# A nanobody against Armadillo repeat-containing protein 8

The target is Armadillo repeat-containing protein 8 from Pyramimonas obovata, or possibly one domain of it. The site combines a loop near the start of the chain with the helices that follow.

Target sequence: MQQNPIALQAPVEPLVKLLRTGDVEEKSYAARALRSLAGNPSEKVAIVRAGAVDPLLELLRTADAPGKAAAAGALGSLIGNNASRGIIARAGAVDPLTQLTRTGNTMGRACATKALVHLNAPHHVK

Starting nanobody: QVQLVESGGGLVQAGGSLRLSCAASGSISKFFAMGWYRQAPGKQRELVAAIYPFIGTKYADSVKGRFTLSRDNAKNTVYLQMNSLKPEDTAVYYCNVLFEGLYWGQGTQVTVSS

A model of the two together, with the target as the first chain:
Amino acid sequence: MQQNPIALQAPVEPLVKLLRTGDVEEKSYAARALRSLAGNPSEKVAIVRAGAVDPLLELLRTADAPGKAAAAGALGSLIGNNASRGIIARAGAVDPLTQLTRTGNTMGRACATKALVHLNAPHHVK
Amino acid sequence: QVQLVESGGGLVQAGGSLRLSCAASGSISKFFAMGWYRQAPGKQRELVAAIYPFIGTKYADSVKGRFTLSRDNAKNTVYLQMNSLKPEDTAVYYCNVLFEGLYWGQGTQVTVSS
């Protein structure tokens, strides 16, 4: 029996589609689900490859306070992978995350702070 | 933490029906996925059915058309309606949810006699 997180067959592609095309509630759900899935390193790669970064950044810029917190949390979880860090930085994550540390709700400020720490983490061998 | 309690299992003859329930200790509207797995004697645990809010419901091929997964947010309960049961459906059925992590119930026995 596998005890791998894939036991529920996480639907990465449908979640990213919902993140792009959903209403406010649906986008917030998709961001929170993607954050939860990104706890697994192999899911981080799949989520980035499915094109989640740009719509997460859009949600970070345009959503209400809970949606911004969800987007920042998802981005923070994805940044913990060195390959994804560069992609997310080049997509322009620093400015909206920095703004969220100032203007967000409690969860949003915490998530944005953690995401920025991950973006600034040095490249080095463990 | 999420606590899950399954009920509704039992002994039934082939062709019969059972309804499994999974009561959660918190609001199921917050869960990213909810579903049922089963494990028959000597076999690996397999997915039976799962609900993904805003996306839809997935079923194992072996149960499509016979099983229906549903939820009642007011009761924080997920249901599995099992119709046209076959001896091959005999297994322990486990409720499973995705929230801040994966959570499992203790399981409920379903036995289908021929």

None of these nanobodies has been made or assayed, and all structures and outcomes are computed. Residues are numbered sequentially along each chain, not by an antibody scheme.

The target's loop includes Ile6 through Pro11, and its helices present Pro14, Leu15, Leu18 and a face running from Glu25 to Leu37. Each trial mutates the parent sequence, meaning the best nanobody so far, and is compared with it.

## The CDRs on the helical face

Trial 1 puts leucine in place of Ile55 in CDR2 and scores about level with the parent sequence. Leucine keeps isoleucine's contacts with target Pro14 and Leu15 and also reaches Pro11. This nonpolar patch seems to accept either isomer, and Ile55 stays.

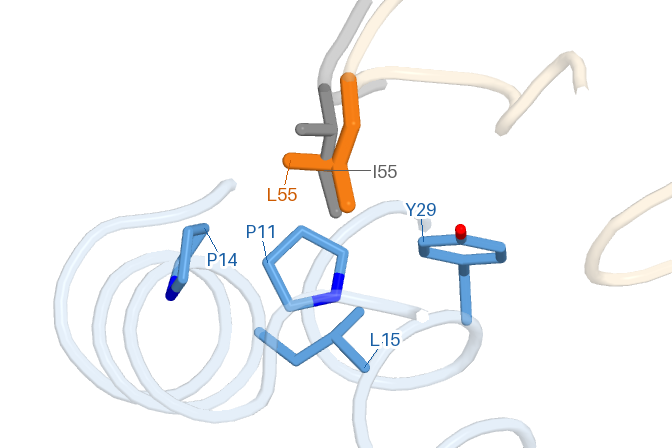
Leucine (orange) in place of Ile55 (gray), with target Pro11, Pro14, Leu15 and Tyr29 in blue. Dashes in these pictures mark polar contacts in a single prediction; the text goes by what most predictions agree on, which may be fewer bonds.

With phenylalanine in place of Pro53, trial 2 scores below the parent sequence. This CDR2 proline rests against target Tyr29 and hydrogen-bonds to it through the backbone, whereas the mutant cannot be placed reliably. A large aromatic group may fit poorly where the compact proline sits.

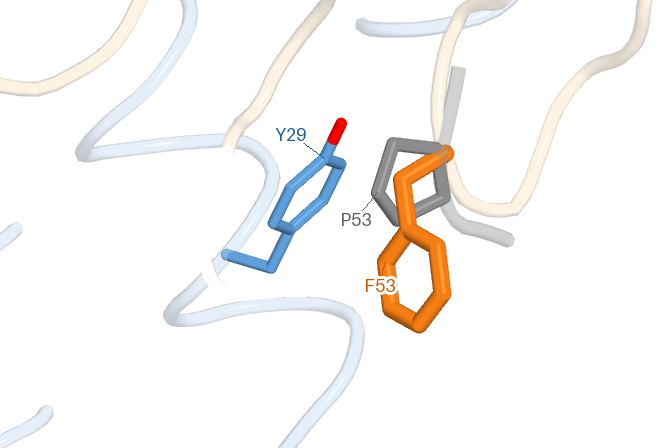
Phenylalanine in place of Pro53, beside target Tyr29.

Trial 3 combines arginine in place of Phe32 in CDR1 with threonine in place of Phe99 in CDR3, and scores below the parent sequence. Binder Phe32 covers target Tyr29, Arg32, Ala33 and Ser36, while the Phe99 backbone bonds to that serine. No dependable complex emerges. A positive charge near the target's Arg32 could be unfavorable, but neither mutation is tested alone.

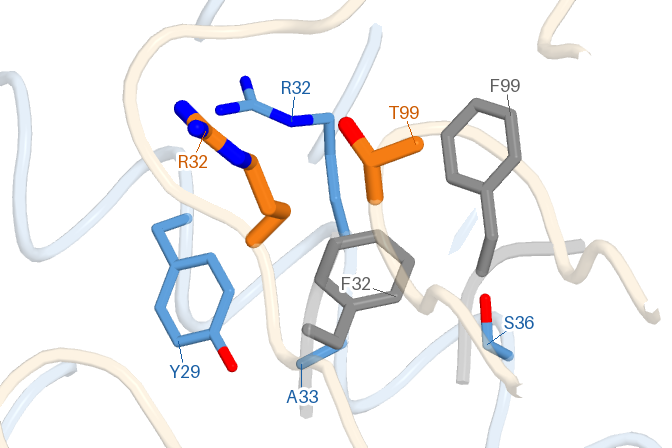
Arginine in place of Phe32 and threonine in place of Phe99, near target Tyr29, Arg32, Ala33 and Ser36.

Proline in place of Phe54, in trial 4, scores roughly even with the parent sequence and is not kept. The CDR2 phenylalanine spans target Leu18, Glu25, Glu26 and Tyr29, and proline reaches only Tyr29. Binder Pro53 also stops packing against that tyrosine, while framework Arg45 gains target Ile6, which may offset the losses.

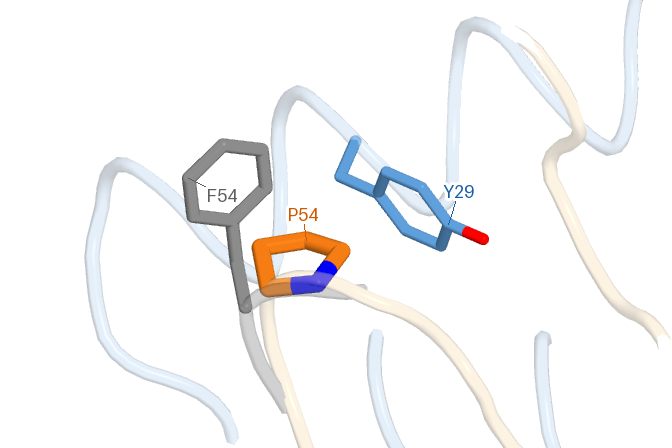
Proline in place of Phe54 near target Tyr29, with the old binder laid onto the new pose.

Trial 5 introduces leucine in place of Phe32 and valine in place of Ile55, and scores far above the parent sequence. Leu32 keeps the backbone hydrogen bond to target Tyr29 and the packing against Tyr29, Arg32 and Ala33, but leaves Ser36. Val55 holds target Pro14 and releases Leu15. The nanobody shifts, bringing its Tyr52 against target Ala10, so smaller hydrophobic side chains may let it settle better. Both mutations enter the parent sequence, though this trial cannot divide the credit.

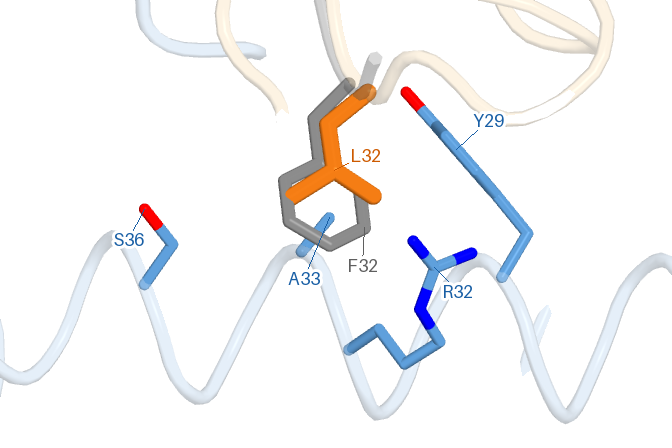
Leucine in place of Phe32, with target Tyr29, Arg32, Ala33 and Ser36.

## Around the target's loop and Tyr29

In trial 6, threonine in place of Tyr52 scores far below the parent sequence. The CDR2 tyrosine lies against target Gln9 and Ala10 and hydrogen-bonds to the Gln9 backbone. The mutant's placement is uncertain. Threonine also has a hydroxyl, but is probably too short to reach the loop in the same way.

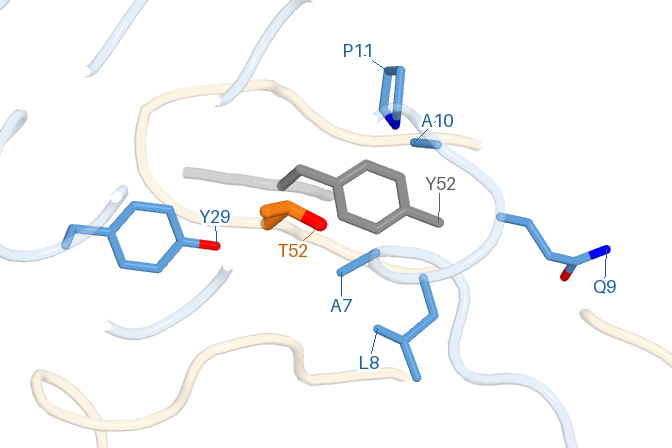
Threonine in place of Tyr52, with target Ala7 through Pro11 and Tyr29.

Trial 7, leucine in place of Phe54, scores far below the parent sequence. The ring's contacts with target Leu18, Glu25, Glu26 and Tyr29 give way to a complex that cannot be modelled with confidence. Since proline is tolerated here in the starting nanobody, any need for the ring may depend on the shifted pose.

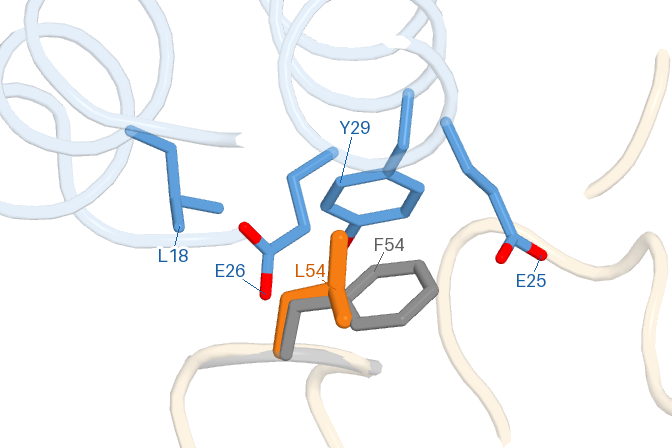
Leucine in place of Phe54, laid onto the earlier pose beside target Leu18, Glu25, Glu26 and Tyr29.

Isoleucine in place of Leu98 in CDR3 leaves trial 8 scoring far below the parent sequence. Leucine only grazes target Leu8 and Ser36, while isoleucine packs against Leu8. Isoleucine branches closer to the backbone, but the contacts do not explain so large a drop.

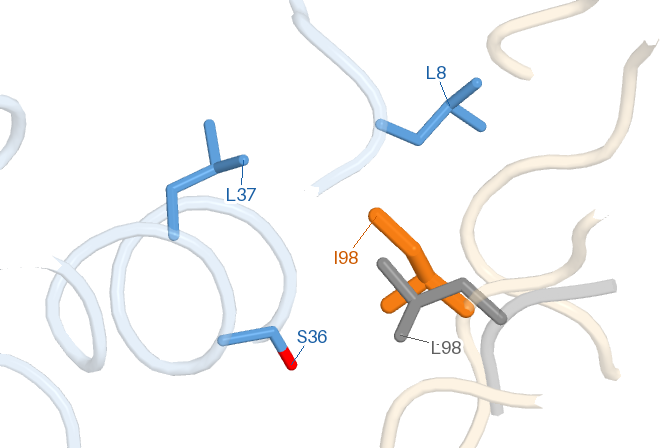
Isoleucine in place of Leu98, among target Leu8, Ser36 and Leu37.

Trial 9 has aspartate in place of Pro53 and scores far below the parent sequence. Proline lies against target Tyr29, and the mutant has no trustworthy placement. Aspartate removes proline's backbone restraint and brings a charge that is probably costly to bury against an aromatic ring.

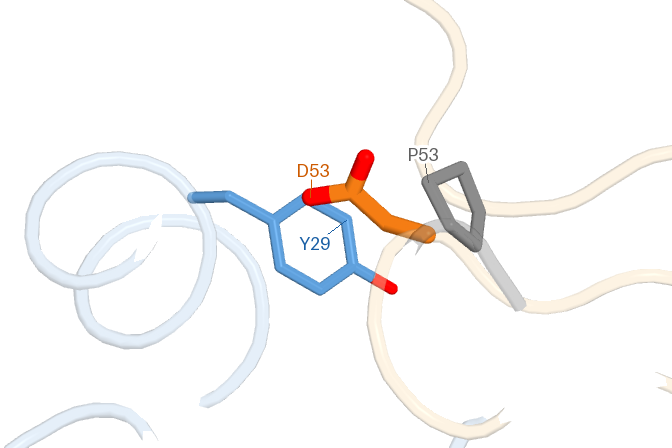
Aspartate in place of Pro53, overlaid on the earlier pose by target Tyr29.

Tyrosine in place of Leu32 and alanine in place of Phe54, paired in trial 10, score far below the parent sequence. The original residues both touch target Tyr29, with Leu32 extending to Arg32 and Ala33, and Phe54 to Leu18, Glu25 and Glu26. The mutant yields no reliable structure of the complex. Added bulk at one position, lost surface at the other, or both could be responsible.

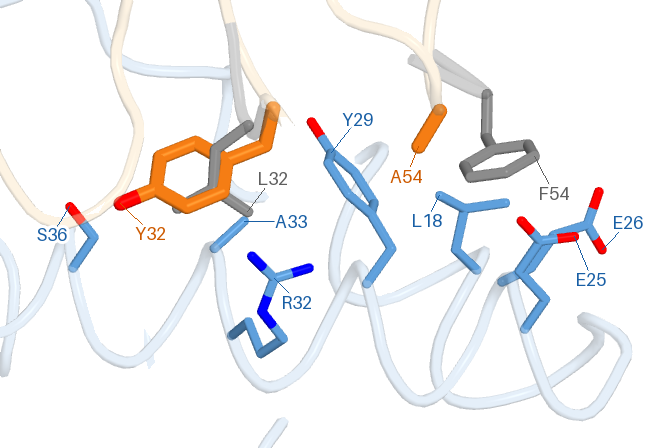
Tyrosine in place of Leu32 and alanine in place of Phe54, laid onto the earlier pose near target Leu18, Glu26, Tyr29 and Arg32.

## The CDRs and the framework face

Trial 11 puts glycine in place of the binder's Ala33, in CDR1, and scores above the parent sequence. Alanine touches target Leu8, whereas glycine makes no lasting contact. The nanobody moves: framework Arg45 and Leu47 meet target Ile6 and Gln9 respectively, binder Leu98 gains target Ala33, and binder Tyr52 leaves target Ala10. Removing the methyl group may give the framework room to approach the loop. Gly33 is carried forward.

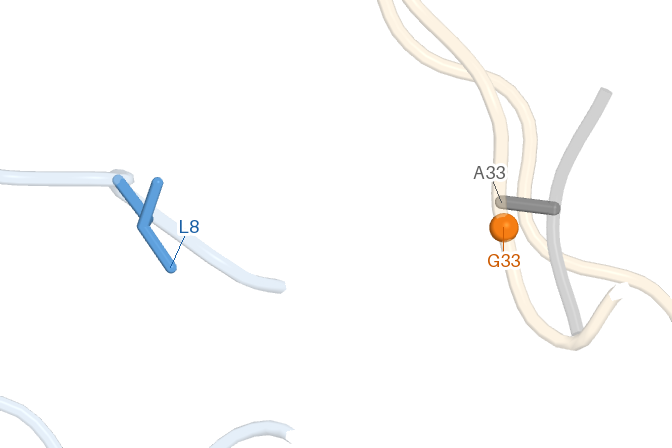
Glycine in place of binder Ala33, next to target Leu8.

With isoleucine in place of Pro53, trial 12 scores far below the parent sequence. Packing and backbone bonding to target Tyr29 both survive. Farther away, binder Tyr37 loses its hydrogen bond to the target's Leu8 backbone, and binder Leu47 and Leu102 lose target Gln9 and Leu8 respectively. Proline may hold CDR2 in a shape that supports these distant contacts.

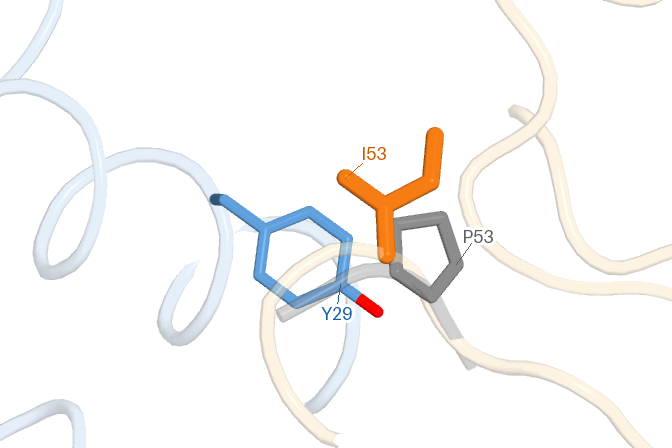
Isoleucine in place of Pro53, with target Tyr29.

Histidine in place of Glu100 in CDR3, trial 13, scores about the same as the parent sequence. Either residue merely brushes target Ser36, which suggests that this position is peripheral. Glu100 remains.

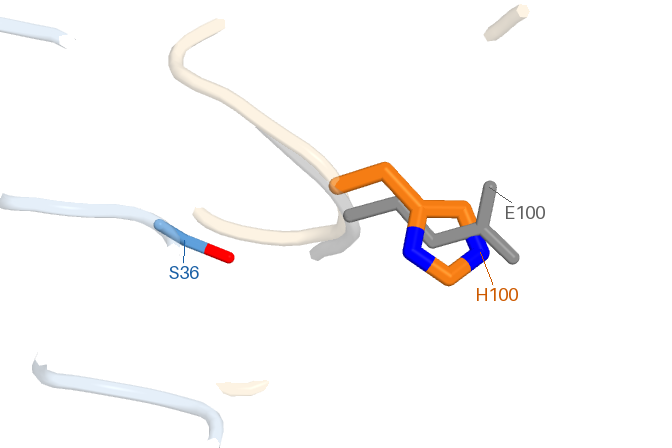
Histidine in place of Glu100, near target Ser36.

In trial 14, glycine in place of Leu98 scores far below the parent sequence. Leucine now sits against target Ala33, Ser36 and Leu37, while glycine only skims Leu8. The pose changes, and although binder Tyr52 regains target Ala10, binder Leu47 leaves target Gln9. The backbone bonds from binder Pro53 to target Tyr29 and from binder Phe99 to target Ser36 also disappear. Leucine appears to brace the nanobody against the helix.

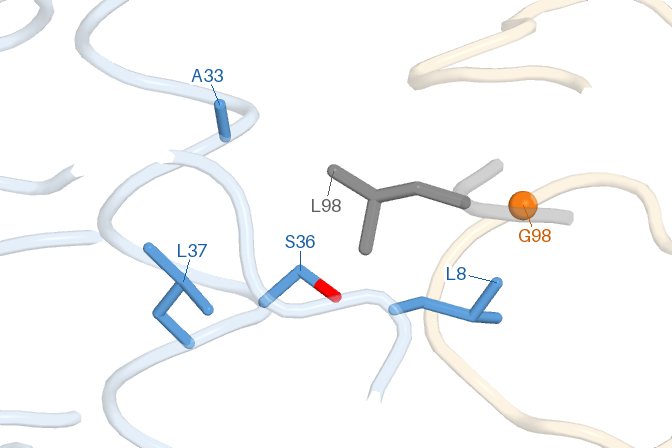
Glycine in place of Leu98, with target Leu8, Ala33, Ser36 and Leu37.

## Binder residues on either side of target Tyr29

Trial 15 pairs methionine in place of Tyr52 with isoleucine in place of Pro53, and scores far below the parent sequence. Methionine keeps the contact with target Pro11, and isoleucine touches target Tyr29 without the backbone bond. Binder Tyr37 loses its bond to target Leu8, Leu102 its packing there, and Trp104 its contact with target Ile6. Isoleucine alone already causes a large drop, so methionine's effect is unclear.

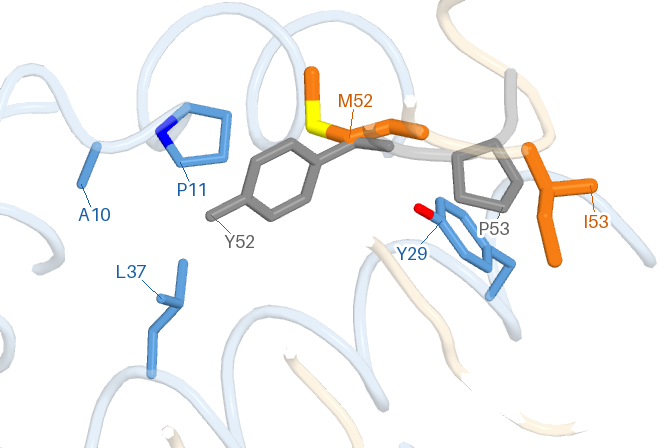
Methionine in place of Tyr52 and isoleucine in place of Pro53, with target Ala10, Pro11, Tyr29 and Leu37.

Phenylalanine in place of Leu32 restores the starting residue in trial 16 and scores below the parent sequence. Both residues make the same contacts with target Tyr29, Arg32 and Ala33, but framework Trp104 loses target Leu8. This isolates a preference for leucine in the present background, perhaps because the larger ring alters how the framework meets the loop.

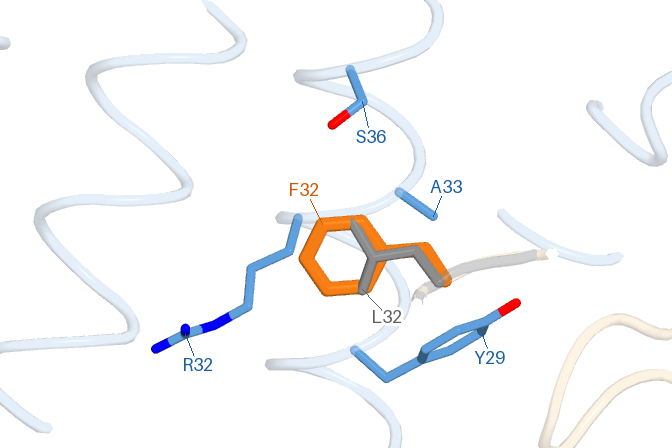
Phenylalanine in place of Leu32, beside target Tyr29, Arg32, Ala33 and Ser36.

Trial 17, with aspartate in place of Leu32 and leucine in place of Pro53, scores far below the parent sequence. Both original residues pack against target Tyr29 and bond to it through their backbones, and the mutant finds no convincing placement. Despite the nearby target Arg32, aspartate may be a poor substitute for nonpolar packing, although losing proline could explain the drop by itself.

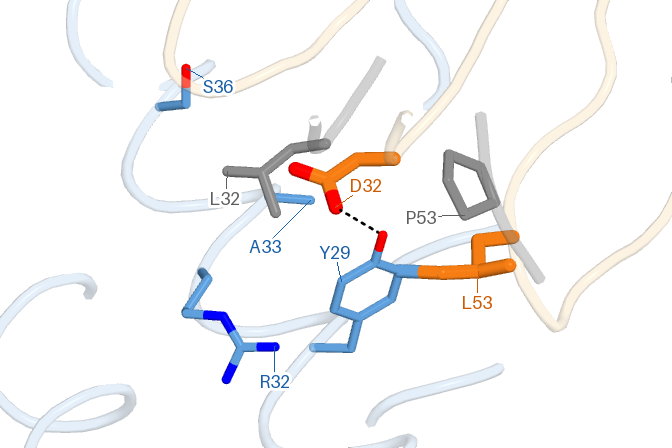
Aspartate in place of Leu32 and leucine in place of Pro53, near target Tyr29, Arg32, Ala33 and Ser36.

Methionine in place of Phe54 and phenylalanine in place of Leu98 score far below the parent sequence in trial 18. Met54 keeps target Glu26 and Tyr29 but loses Glu25, and Phe98 keeps target Ala33 and Ser36 but loses Leu37. As the nanobody shifts, its Tyr37 and Pro53 lose their hydrogen bonds and its Leu47 leaves target Gln9. Both replacements are hydrophobic, so shape probably matters at one or both positions.

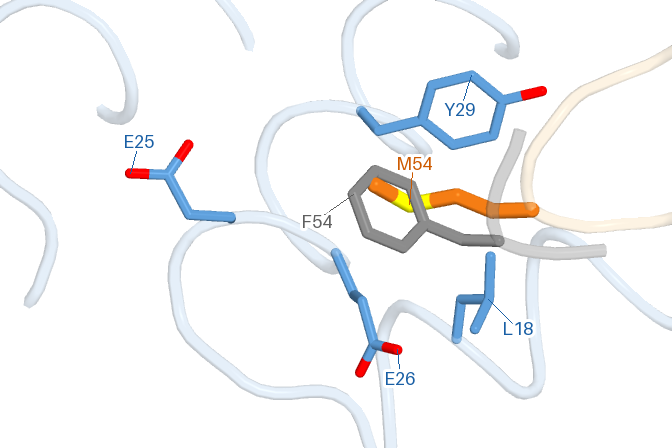
Methionine in place of Phe54, with target Leu18, Glu25, Glu26 and Tyr29.

## The whole interface

The best design comes from trial 11 and carries leucine in place of Phe32, glycine in place of Ala33 and valine in place of Ile55. It scores far above the starting nanobody, and its interface is predicted with confidence.

Final nanobody: QVQLVESGGGLVQAGGSLRLSCAASGSISKFLGMGWYRQAPGKQRELVAAIYPFVGTKYADSVKGRFTLSRDNAKNTVYLQMNSLKPEDTAVYYCNVLFEGLYWGQGTQVTVSS

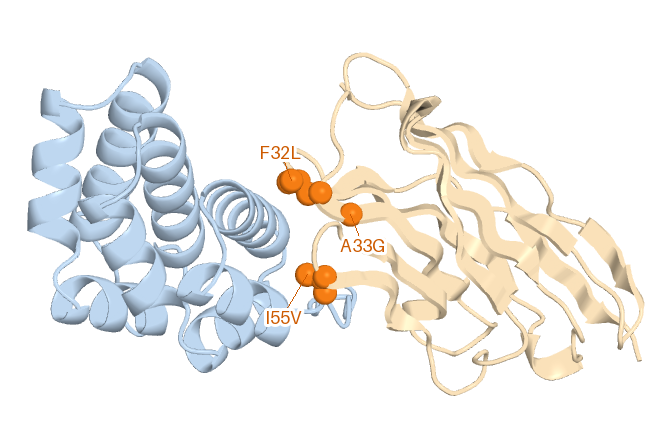
The final complex, with the target pale blue, the binder pale orange and side chains that differ from the start as orange spheres.

The predictions favor a binder that surrounds target Tyr29 while laying its framework against the target's loop. Binder Leu32, Pro53 and Phe54 gather around the tyrosine, with Leu98 and the Phe99 backbone farther along the helix. Binder Tyr37 and Lys58 hydrogen-bond to the loop's backbone, and Arg45, Leu47, Tyr52, Leu102 and Trp104 pack against the loop.

In the binder, the preferred side chains are leucine at 32 and 98, glycine at 33 and proline at 53, where every replacement tried scores lower. Aromatic residues are favored at 52 and 54, though the ring at 54 appears dispensable in the starting design. Position 55 accommodates an aliphatic residue, with valine's own contribution unresolved, and position 100 accepts glutamate or histidine. The predictions argue against aromatic bulk at 32, charge at 53 and possibly 32, and removing or reshaping the leucine at 98. They also disfavor mutations that preserve contacts at target Tyr29 while giving up those along the loop.